# Fitting a minibinder to a DUF2093 protein

The surface our binder covered was a helix on the target, together with the loops beside it. It offered small and oily side chains, some exposed aromatic ones, and a scattering of polar and charged groups. The target was a DUF2093 domain-containing protein from Alphaproteobacteria, possibly just one domain of it, and the binder was a helical miniprotein of 80 residues.

Here is the target: MLIASRNRLARLHYGPNGFRVLAPGDHVLCAVTGVPIGLDELRYWSVARQEAYASAAISVQAELDAARTA

And here is the starting binder: SPKKEAIRELKKVFKKYGVDEEYADVIQEILDAVEAGDIPGVKAAIAELIEEVVDKLENWTDLVRDAAKVIAKFEKELSD

Co-folded model of the target and the binder:
Amino acid sequence: MLIASRNRLARLHYGPNGFRVLAPGDHVLCAVTGVPIGLDELRYWSVARQEAYASAAISVQAELDAARTA
Amino acid sequence: SPKKEAIRELKKVFKKYGVDEEYADVIQEILDAVEAGDIPGVKAAIAELIEEVVDKLENWTDLVRDAAKVIAKFEKELSD
């Protein structure tokens, strides 16, 4: 077993075009809802806040919230 | 007016990211919601756009950030 990532929280670095794995795992948590997001399903994140989101709607709301506090 | 300014600014954002022609129907939904002052509708329509471009547009996160700044300003101006 070369990869011990099953049922483990991954640590990722988010970029504008993708993410890199910093620590192996098979999921991350949505920063807003806490729902686990498999790395193969992960599509939405914030580069500035280094956060993952479960849906486009959550991502839009997160950006709105950030803009309101700026 | 705040609605006209928000529409003008959003059109600039969508043109900046090259989505204004290919995704014109969804963008029109966003602009119609701004004209109606329907902030929940604006958020929902932007989410639809992002769902369509997330696998195709490299800088979609910047698009969302720029659009959110316009909407935050618009929302504040409506509440005044």
């Amino acid at each position: 077993m070369l990869i011990a990532s099953r049922n483990r929280l991954a640590r990722l670095h988010y970029g504008p075009n993708g993410f890199r794995v910093l620590a192996p795992g098979d999921h991350v948590l949505c920063a807003v809802t806490g729902v686990p997001i498999g790395l193969d399903e992960l599509r939405y994140w914030s580069v500035a806040r280094q956060e993952a989101y479960a849906s486009a709607a959550i991502s839009v709301q997160a950006e709105l919230d950030a803009a309101r506090t700026a | 007016s705040p609605k006209k300014e928000a529409i003008r600014e959003l059109k600039k954002v969508f043109k900046k990211y090259g989505v204004d022609e290919e995704y014109a129907d969804v963008i029109q939904e966003i602009l119609d919601a701004v004209e109606a002052g329907d902030i929940p509708g604006v958020k929902a329509a932007i989410a639809e756009l992002i769902e369509e471009v997330v696998d195709k547009l490299e800088n979609w996160t910047d698009l969302v950030r720029d659009a959110a700044k316009v909407i935050a300003k618009f929302e504040k101006e409506l509440s005044d």

Every structure and outcome you will meet came from computer prediction, with no assay behind it. A script chose the edits, and each mutant was built on the running best and compared with it.

The binder's third and fourth helices lay against the target's helix, from Ala56 to Arg68. The end of the third helix, the loop after it and the start of the fourth met the target's loops, around Asn17, Arg43 and Tyr44.

## Around the rim

We began with lysine 76 to arginine, on the binder's fourth helix. At a first look, the prediction was binding-neutral. Neither side chain kept a steady contact with the target, and the positive charge was preserved, so the interface had little to notice. The starting design remained the running best.

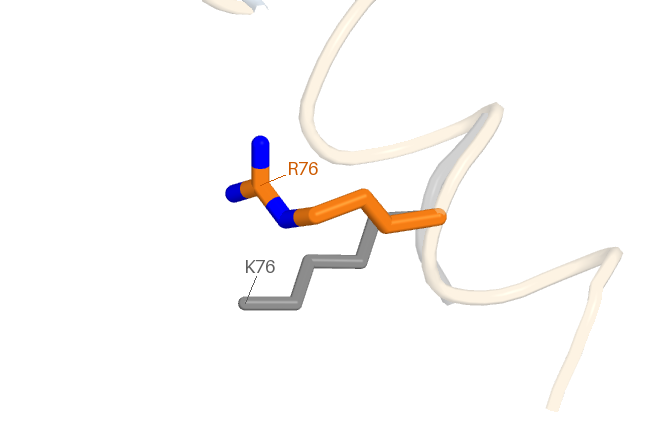
Lysine 76 to arginine, with the old side chain gray and the new one orange; target residues, blue in these close-ups, are too distant to appear here. These views use one predicted model apiece and draw its polar contacts as dashes; only those that persist from model to model count as bonds in the text.

Next came glutamate 51 to tyrosine, on the third helix. According to the prediction, it made the binder no better or worse at holding the target. The glutamate had rested against the target's Ala56, while the tyrosine only grazed Ala56 and Tyr44. An aromatic ring can bury plenty of surface, but this one apparently found nowhere to settle. We left it behind.

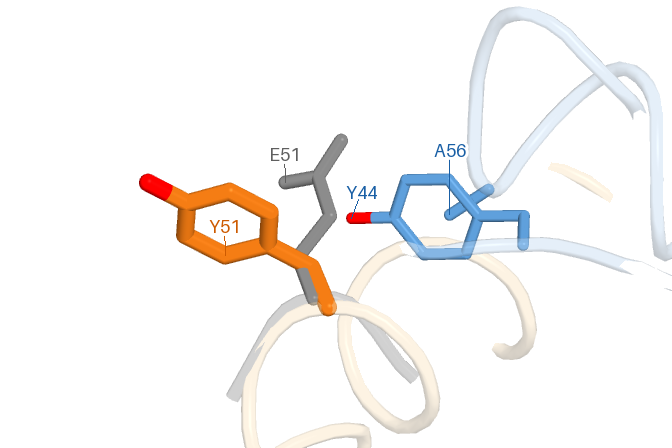
Glutamate 51 to tyrosine, beside the target's Tyr44 and Ala56.

For glutamate 58 to proline, in the binder's connecting loop, expected binding was on par with the running best's. The glutamate had leaned on the target's Asn17, and the proline just brushed Pro16 and Asn17. The loop seemed to tolerate a stiffer backbone, and the lighter contact had no evident cost. The glutamate stayed.

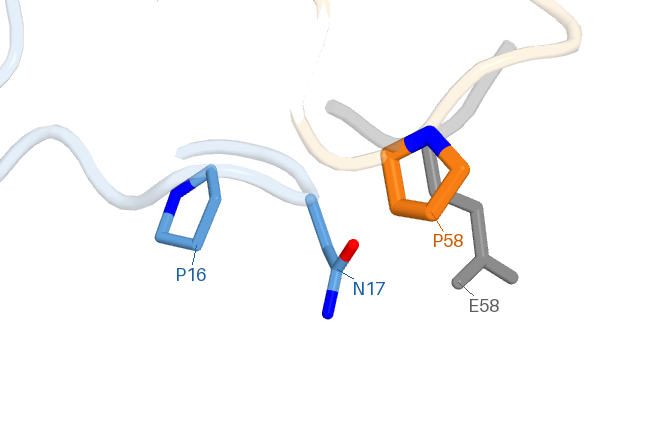
Glutamate 58 to proline, near the target's Pro16 and Asn17.

## The paired helices and their ends

With alanine 47 to leucine, the binder's predicted hold on the target loosened drastically. This alanine, on the third helix, had sat against the target's Ala56 and Ala57. With leucine there, the binder could no longer be placed reliably, so we had no new contacts to read. Alanine facing alanine lets helices approach very closely, and the likely explanation was that leucine simply had no room. It was dropped.

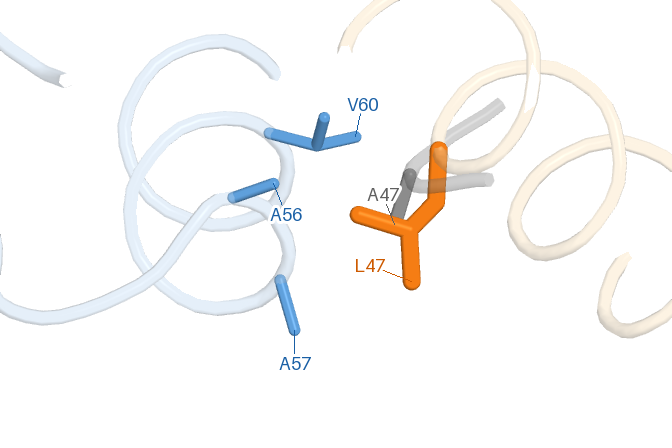
Alanine 47 to leucine, with the target's Ala56, Ala57 and Val60.

Upon lysine 43 to phenylalanine, valine 54 to tryptophan and tryptophan 60 to methionine, the complex was predicted to form less readily. The binder's Lys43 had hydrogen-bonded to the target's Gln61 and touched Leu64, though it sat near the like charge of Arg68. Phenylalanine kept only the Leu64 contact. The new Trp54 lay against the target's Arg43 and Tyr44, as valine had, and added a hydrogen bond to the Arg43 backbone. Met60 lost the old tryptophan's contact with Tyr44.

Hydrogen bonds also appeared from the binder's Glu51 backbone to the target's Arg43, and from its Asn59 to the target's Asn17. So added hydrogen bonds did not guarantee a better design. We could not divide the blame among the edits, and none was kept.

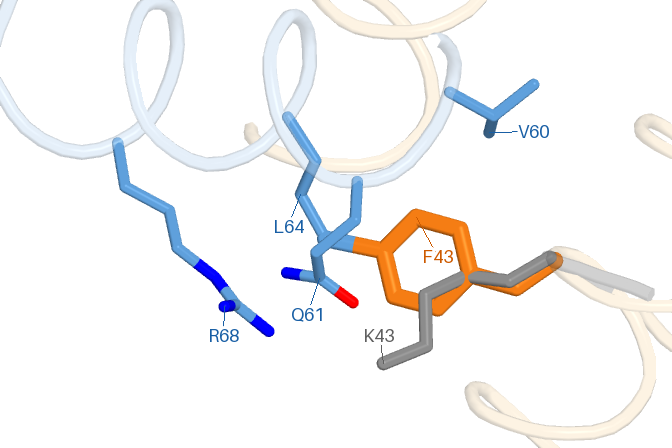
Lysine 43 to phenylalanine, among the target's Val60, Gln61, Leu64 and Arg68.

The mutant combining glutamate 51 to valine, valine 54 to threonine and glutamate 75 to lysine showed greatly reduced binding in the prediction. The binder's Val51 only skimmed the target's Tyr44 and Ala56. Thr54, shaped like valine but more polar, kept Tyr44 and let go of Arg43. The binder's Glu75 had formed a salt bridge with the target's Arg68, whereas lysine made no lasting contact. Putting a positive charge where an arginine's partner had been was a plausible culprit, though it was not tested alone. All three edits were discarded.

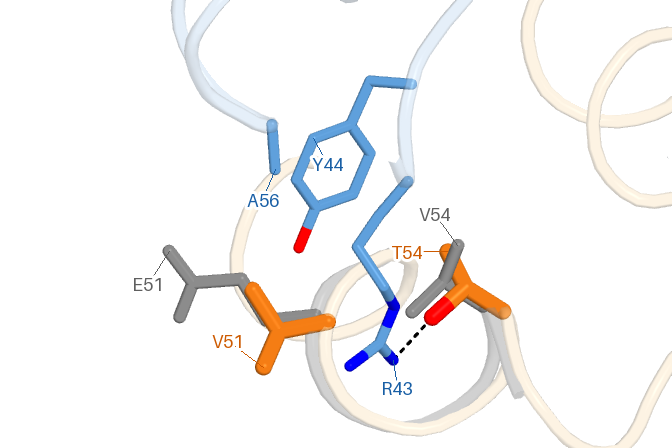
Valine 54 to threonine and glutamate 51 to valine, with the target's Arg43, Tyr44 and Ala56.

Then came alanine 68 to asparagine, alanine 72 to proline and glutamate 75 to aspartate, all on the fourth helix. Our quick reading of the prediction was that they hurt binding badly. Originally, the binder's Ala68 had nestled against the target's Glu63 and Leu64, its Ala72 against Ala67, and its Glu75 had paired with Arg68. The mutant had no trustworthy placement. Asparagine might have crowded the contact, proline might have broken the helix, and the shorter aspartate might have fallen short of the arginine. We kept none.

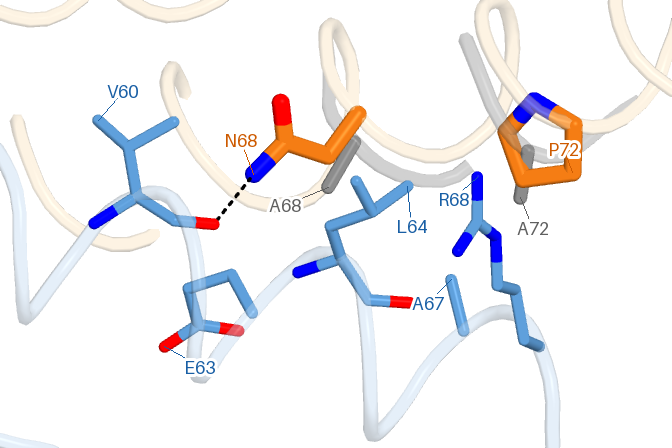
Alanine 68 to asparagine and alanine 72 to proline, facing the target's Val60, Glu63, Leu64, Ala67 and Arg68.

## Facing the target's Val60

Isoleucine 46 to alanine, glutamate 58 to proline and lysine 69 to arginine together left the binder, by prediction, no better or worse at holding the target. On the third helix, Ala46 still reached the target's Val60, although the binder's Val64 lost touch with it. Pro58 only brushed the target's Asn17, and Arg69 was as marginal against the target's Ala67 as lysine had been. Position 46 apparently did not require a large hydrophobic side chain. The running best was unchanged.

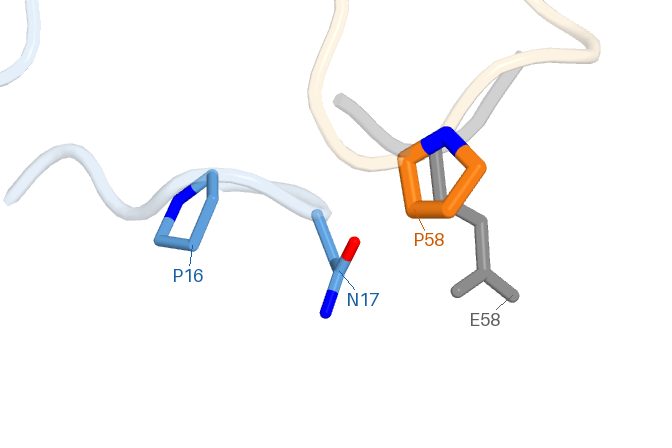
Glutamate 58 to proline, alongside the target's Pro16 and Asn17.

For the mutant with glutamate 22 to lysine, isoleucine 46 to threonine and alanine 67 to leucine, we expected stronger binding than the running best's. The binder's Thr46 lay against the target's Val60, as isoleucine had. Its positions 22, in a loop, and 67, on the fourth helix, had no steady target contact before or after. Elsewhere, the binder's Trp60 gained a contact with the target's Trp45. A subtle adjustment of the binder's helices might have allowed that, but the contacts did not reveal which edit mattered. All three went forward as the new running best.

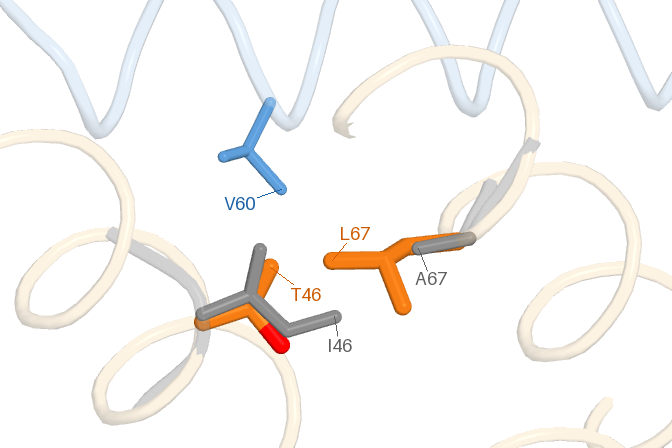
Isoleucine 46 to threonine and alanine 67 to leucine, with the target's Val60.

With isoleucine 50 to glutamate, on the third helix, the predicted hold stayed about where it was. Glutamate preserved the isoleucine's contacts with the target's Tyr44 and Ala56 and added a hydrogen bond to Ser59. The binder's Thr61 picked up the target's Val47, while its Val64 lost Val60. Glutamate's carbon stem can do some of a hydrophobic residue's work, and the new bond may have just offset the cost of partly burying a charge. Isoleucine stayed.

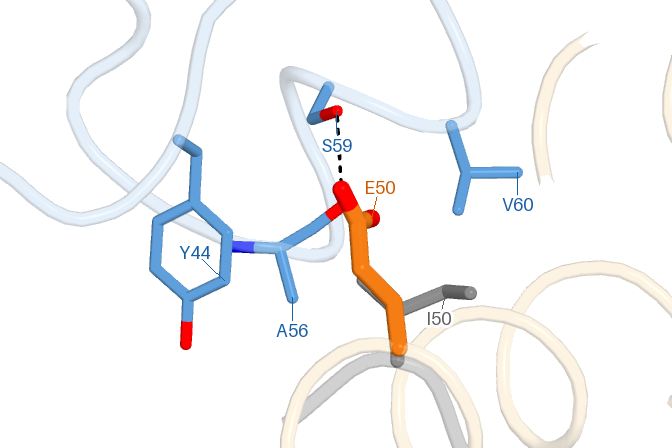
Isoleucine 50 to glutamate, among the target's Tyr44, Ala56, Ser59 and Val60.

## The fourth helix and its neighbors

Upon glutamate 58 to histidine, threonine 61 to isoleucine and alanine 68 to leucine, the modelled complex formed far less readily. The whole binder shifted. Its His58 lost the target's Asn17, which Ile61 now touched, whereas threonine had grazed Trp45 and Val47. The binder's Leu68 met the target's Val60 and Glu63, where alanine had met Glu63 and Leu64.

The binder's Lys43 and Asp55 gained some packing, but its Trp60 came away from the target's Tyr44 and Trp45, and its Val64 from Val60. Both mutants that enlarged position 68 had now fared very poorly, suggesting a tight space, though each carried other edits. This set was dropped.

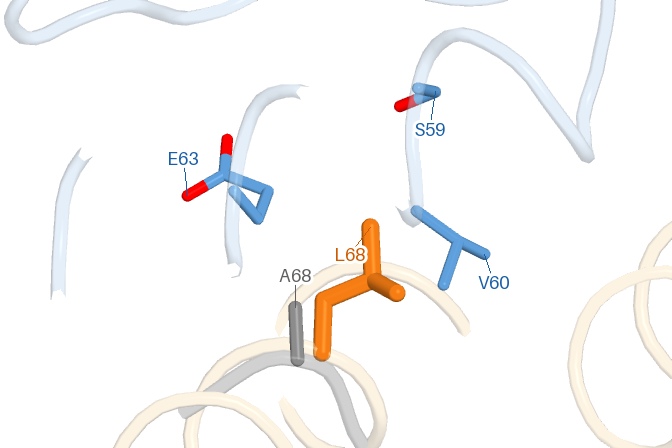
Alanine 68 to leucine, with the old binder laid onto the new pose and the target's Ser59, Val60 and Glu63 drawn.

The tryptophan 60 to leucine mutant showed essentially unchanged predicted binding. Leucine kept the target's Tyr44 but gave up Trp45, which the binder's Thr61 took over. The binder's Asn59 backbone gained a hydrogen bond to the target's Asn17, while its Ala68 lost Leu64. An aromatic ring was evidently optional here, perhaps because neighbors compensated. We stayed with tryptophan.

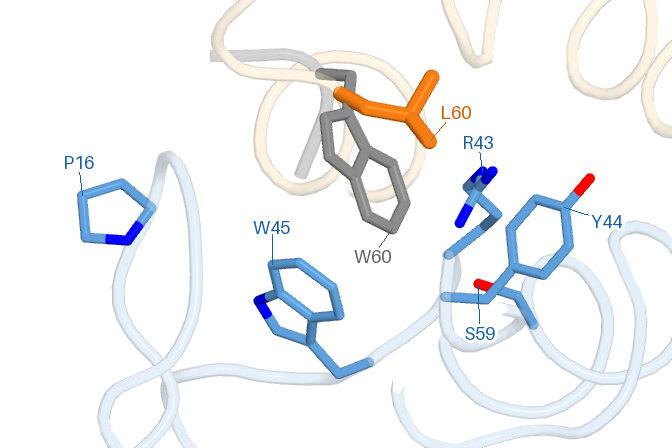
Tryptophan 60 to leucine, near the target's Pro16, Arg43, Tyr44, Trp45 and Ser59.

We came to valine 64 to asparagine, and the short answer was that it was predicted to help binding. Valine had rested against the target's Val60 and Glu63. Asparagine kept those contacts and added hydrogen bonds to the backbone and side chain of the target's Ser59, although the binder's Glu51 lost Ala56.

This was a lone edit, so the credit was its own. A compact amide can both donate and accept hydrogen bonds, and it probably satisfied polar groups that valine could not. Recall that the binder's Glu50 had also reached the target's Ser59, without a net gain, so the position and charge of the partner may have mattered. Asn64 joined the running best.

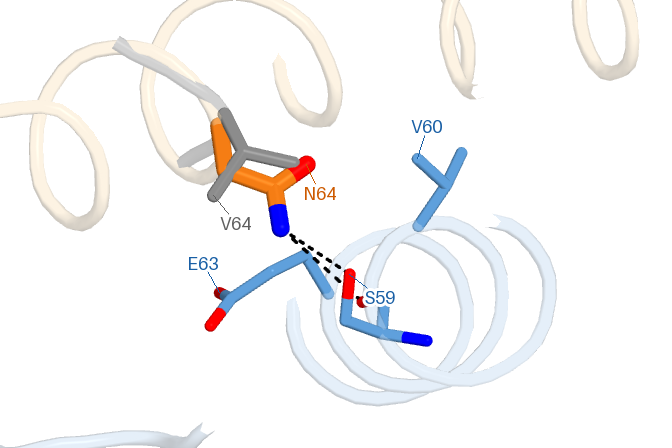
Valine 64 to asparagine, with the target's Ser59, Val60 and Glu63.

According to the prediction, aspartate 62 to asparagine, lysine 69 to arginine and isoleucine 71 to alanine left the binder about as good at holding the target. Its position 62 made no steady contact either way, and 69 still only brushed the target's Ala67. Trimming the binder's Ile71 removed most of its contact with the target's Leu64. However, its Ala72 now met the target's Arg68, and its Lys43 no longer sat close to that positive charge. These effects may have balanced, and the edits were not kept.

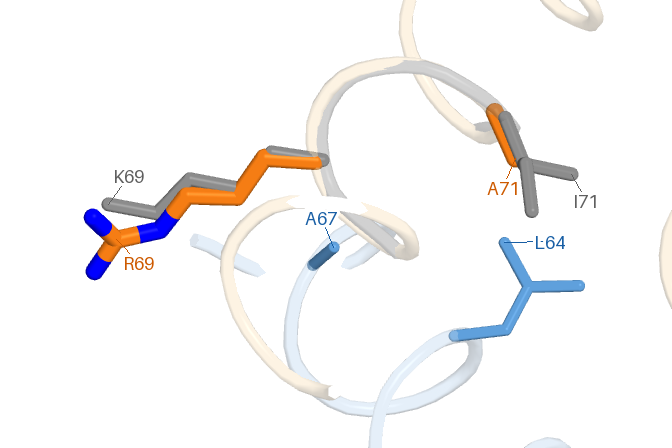
Isoleucine 71 to alanine and lysine 69 to arginine, beside the target's Leu64 and Ala67.

## Across the helices and the connecting loop

For valine 42 to isoleucine, on the third helix, expected binding matched the running best's. Neither side chain had a steady contact with the target, and the binder seemed to absorb the extra carbon without consequence. Valine remained.

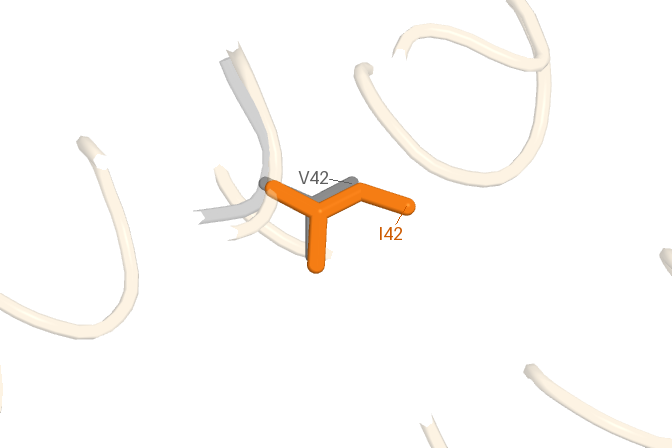
Valine 42 to isoleucine, with no target residue near enough to draw.

With lysine 22 to glutamate, threonine 46 to isoleucine and asparagine 64 to valine, the predicted hold loosened. These edits restored the starting residues, leaving only the binder's Leu67 changed. Position 22 still made no steady contact, and Ile46 still touched the target's Val60. Val64 kept the target's Val60 and Glu63 but lost the hydrogen bonds to Ser59, while the binder's Glu51 regained Ala56. The loss agreed with what asparagine had done alone, although the other reversals could have contributed. The running best stood.

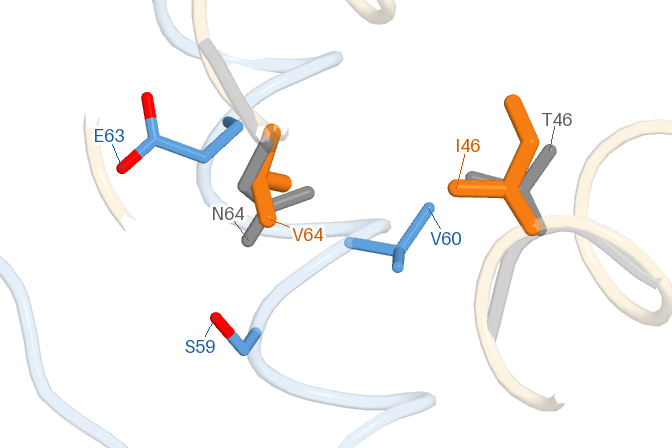
Asparagine 64 to valine and threonine 46 to isoleucine, with the target's Ser59, Val60 and Glu63.

Upon glutamate 58 to proline, in this newer background, the complex was predicted to form about as readily. By now the binder's Glu58 both touched and hydrogen-bonded to the target's Asn17, and proline merely skimmed Pro16 and Asn17. A hydrogen bond at the rim competes with water, which may explain why losing it mattered so little. The glutamate was retained.

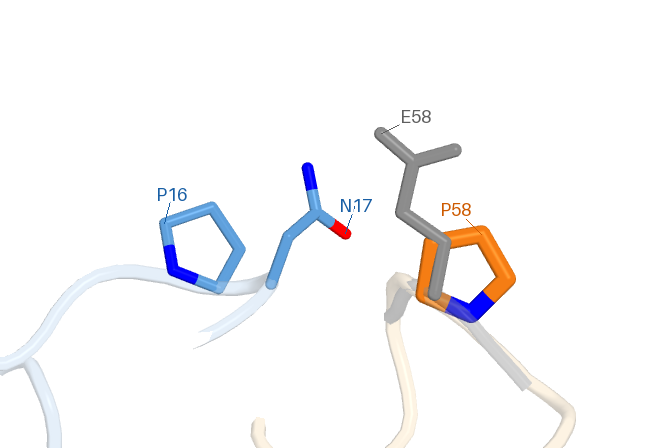
Glutamate 58 to proline, next to the target's Pro16 and Asn17.

## The interface as a whole

The best design overall carried glutamate 22 to lysine, isoleucine 46 to threonine, valine 64 to asparagine and alanine 67 to leucine. Its interface was confidently modelled, and its predicted binding was far better than the start's.

Here is its sequence: SPKKEAIRELKKVFKKYGVDEKYADVIQEILDAVEAGDIPGVKAATAELIEEVVDKLENWTDLNRDLAKVIAKFEKELSD

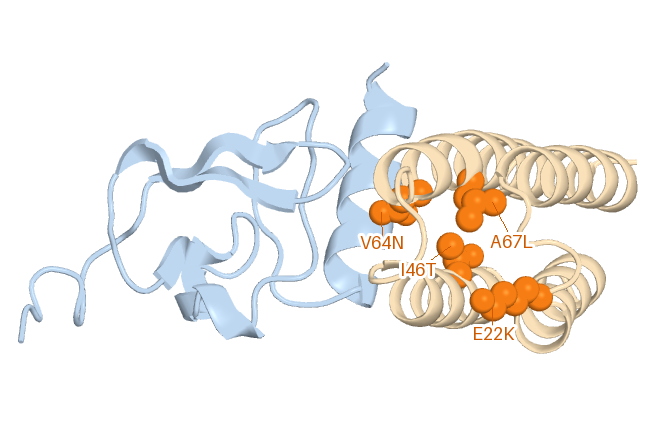
The final complex, with the target pale blue, the binder pale orange and the side chains that differ from the start as orange spheres.

So what did this target want? The predictions favored a close fit along its helix, with a well-placed polar partner for Ser59. The clearest lessons were a small alanine at binder position 47, facing the target's Ala56 and Ala57, and asparagine at binder position 64, bonding to Ser59 while covering Val60 and Glu63. Less directly, they favored alanine at binder position 68 and glutamate at 75, paired with the target's Arg68.

Around those, the binder's Ile50, Val54 and Trp60 covered the target's Tyr44, its Thr46 met Val60, its Lys43 bonded to Gln61, and its Asp55 paired with Arg43. Binder position 50 also accepted glutamate and 60 accepted leucine, while 51, 58 and 76 were indifferent to the single edits tried.

Above all, the predictions argued against bulk at binder position 47. On the evidence of combined edits, they also warned against enlarging 68, putting proline into the helix at 72, or reversing the charge at 75.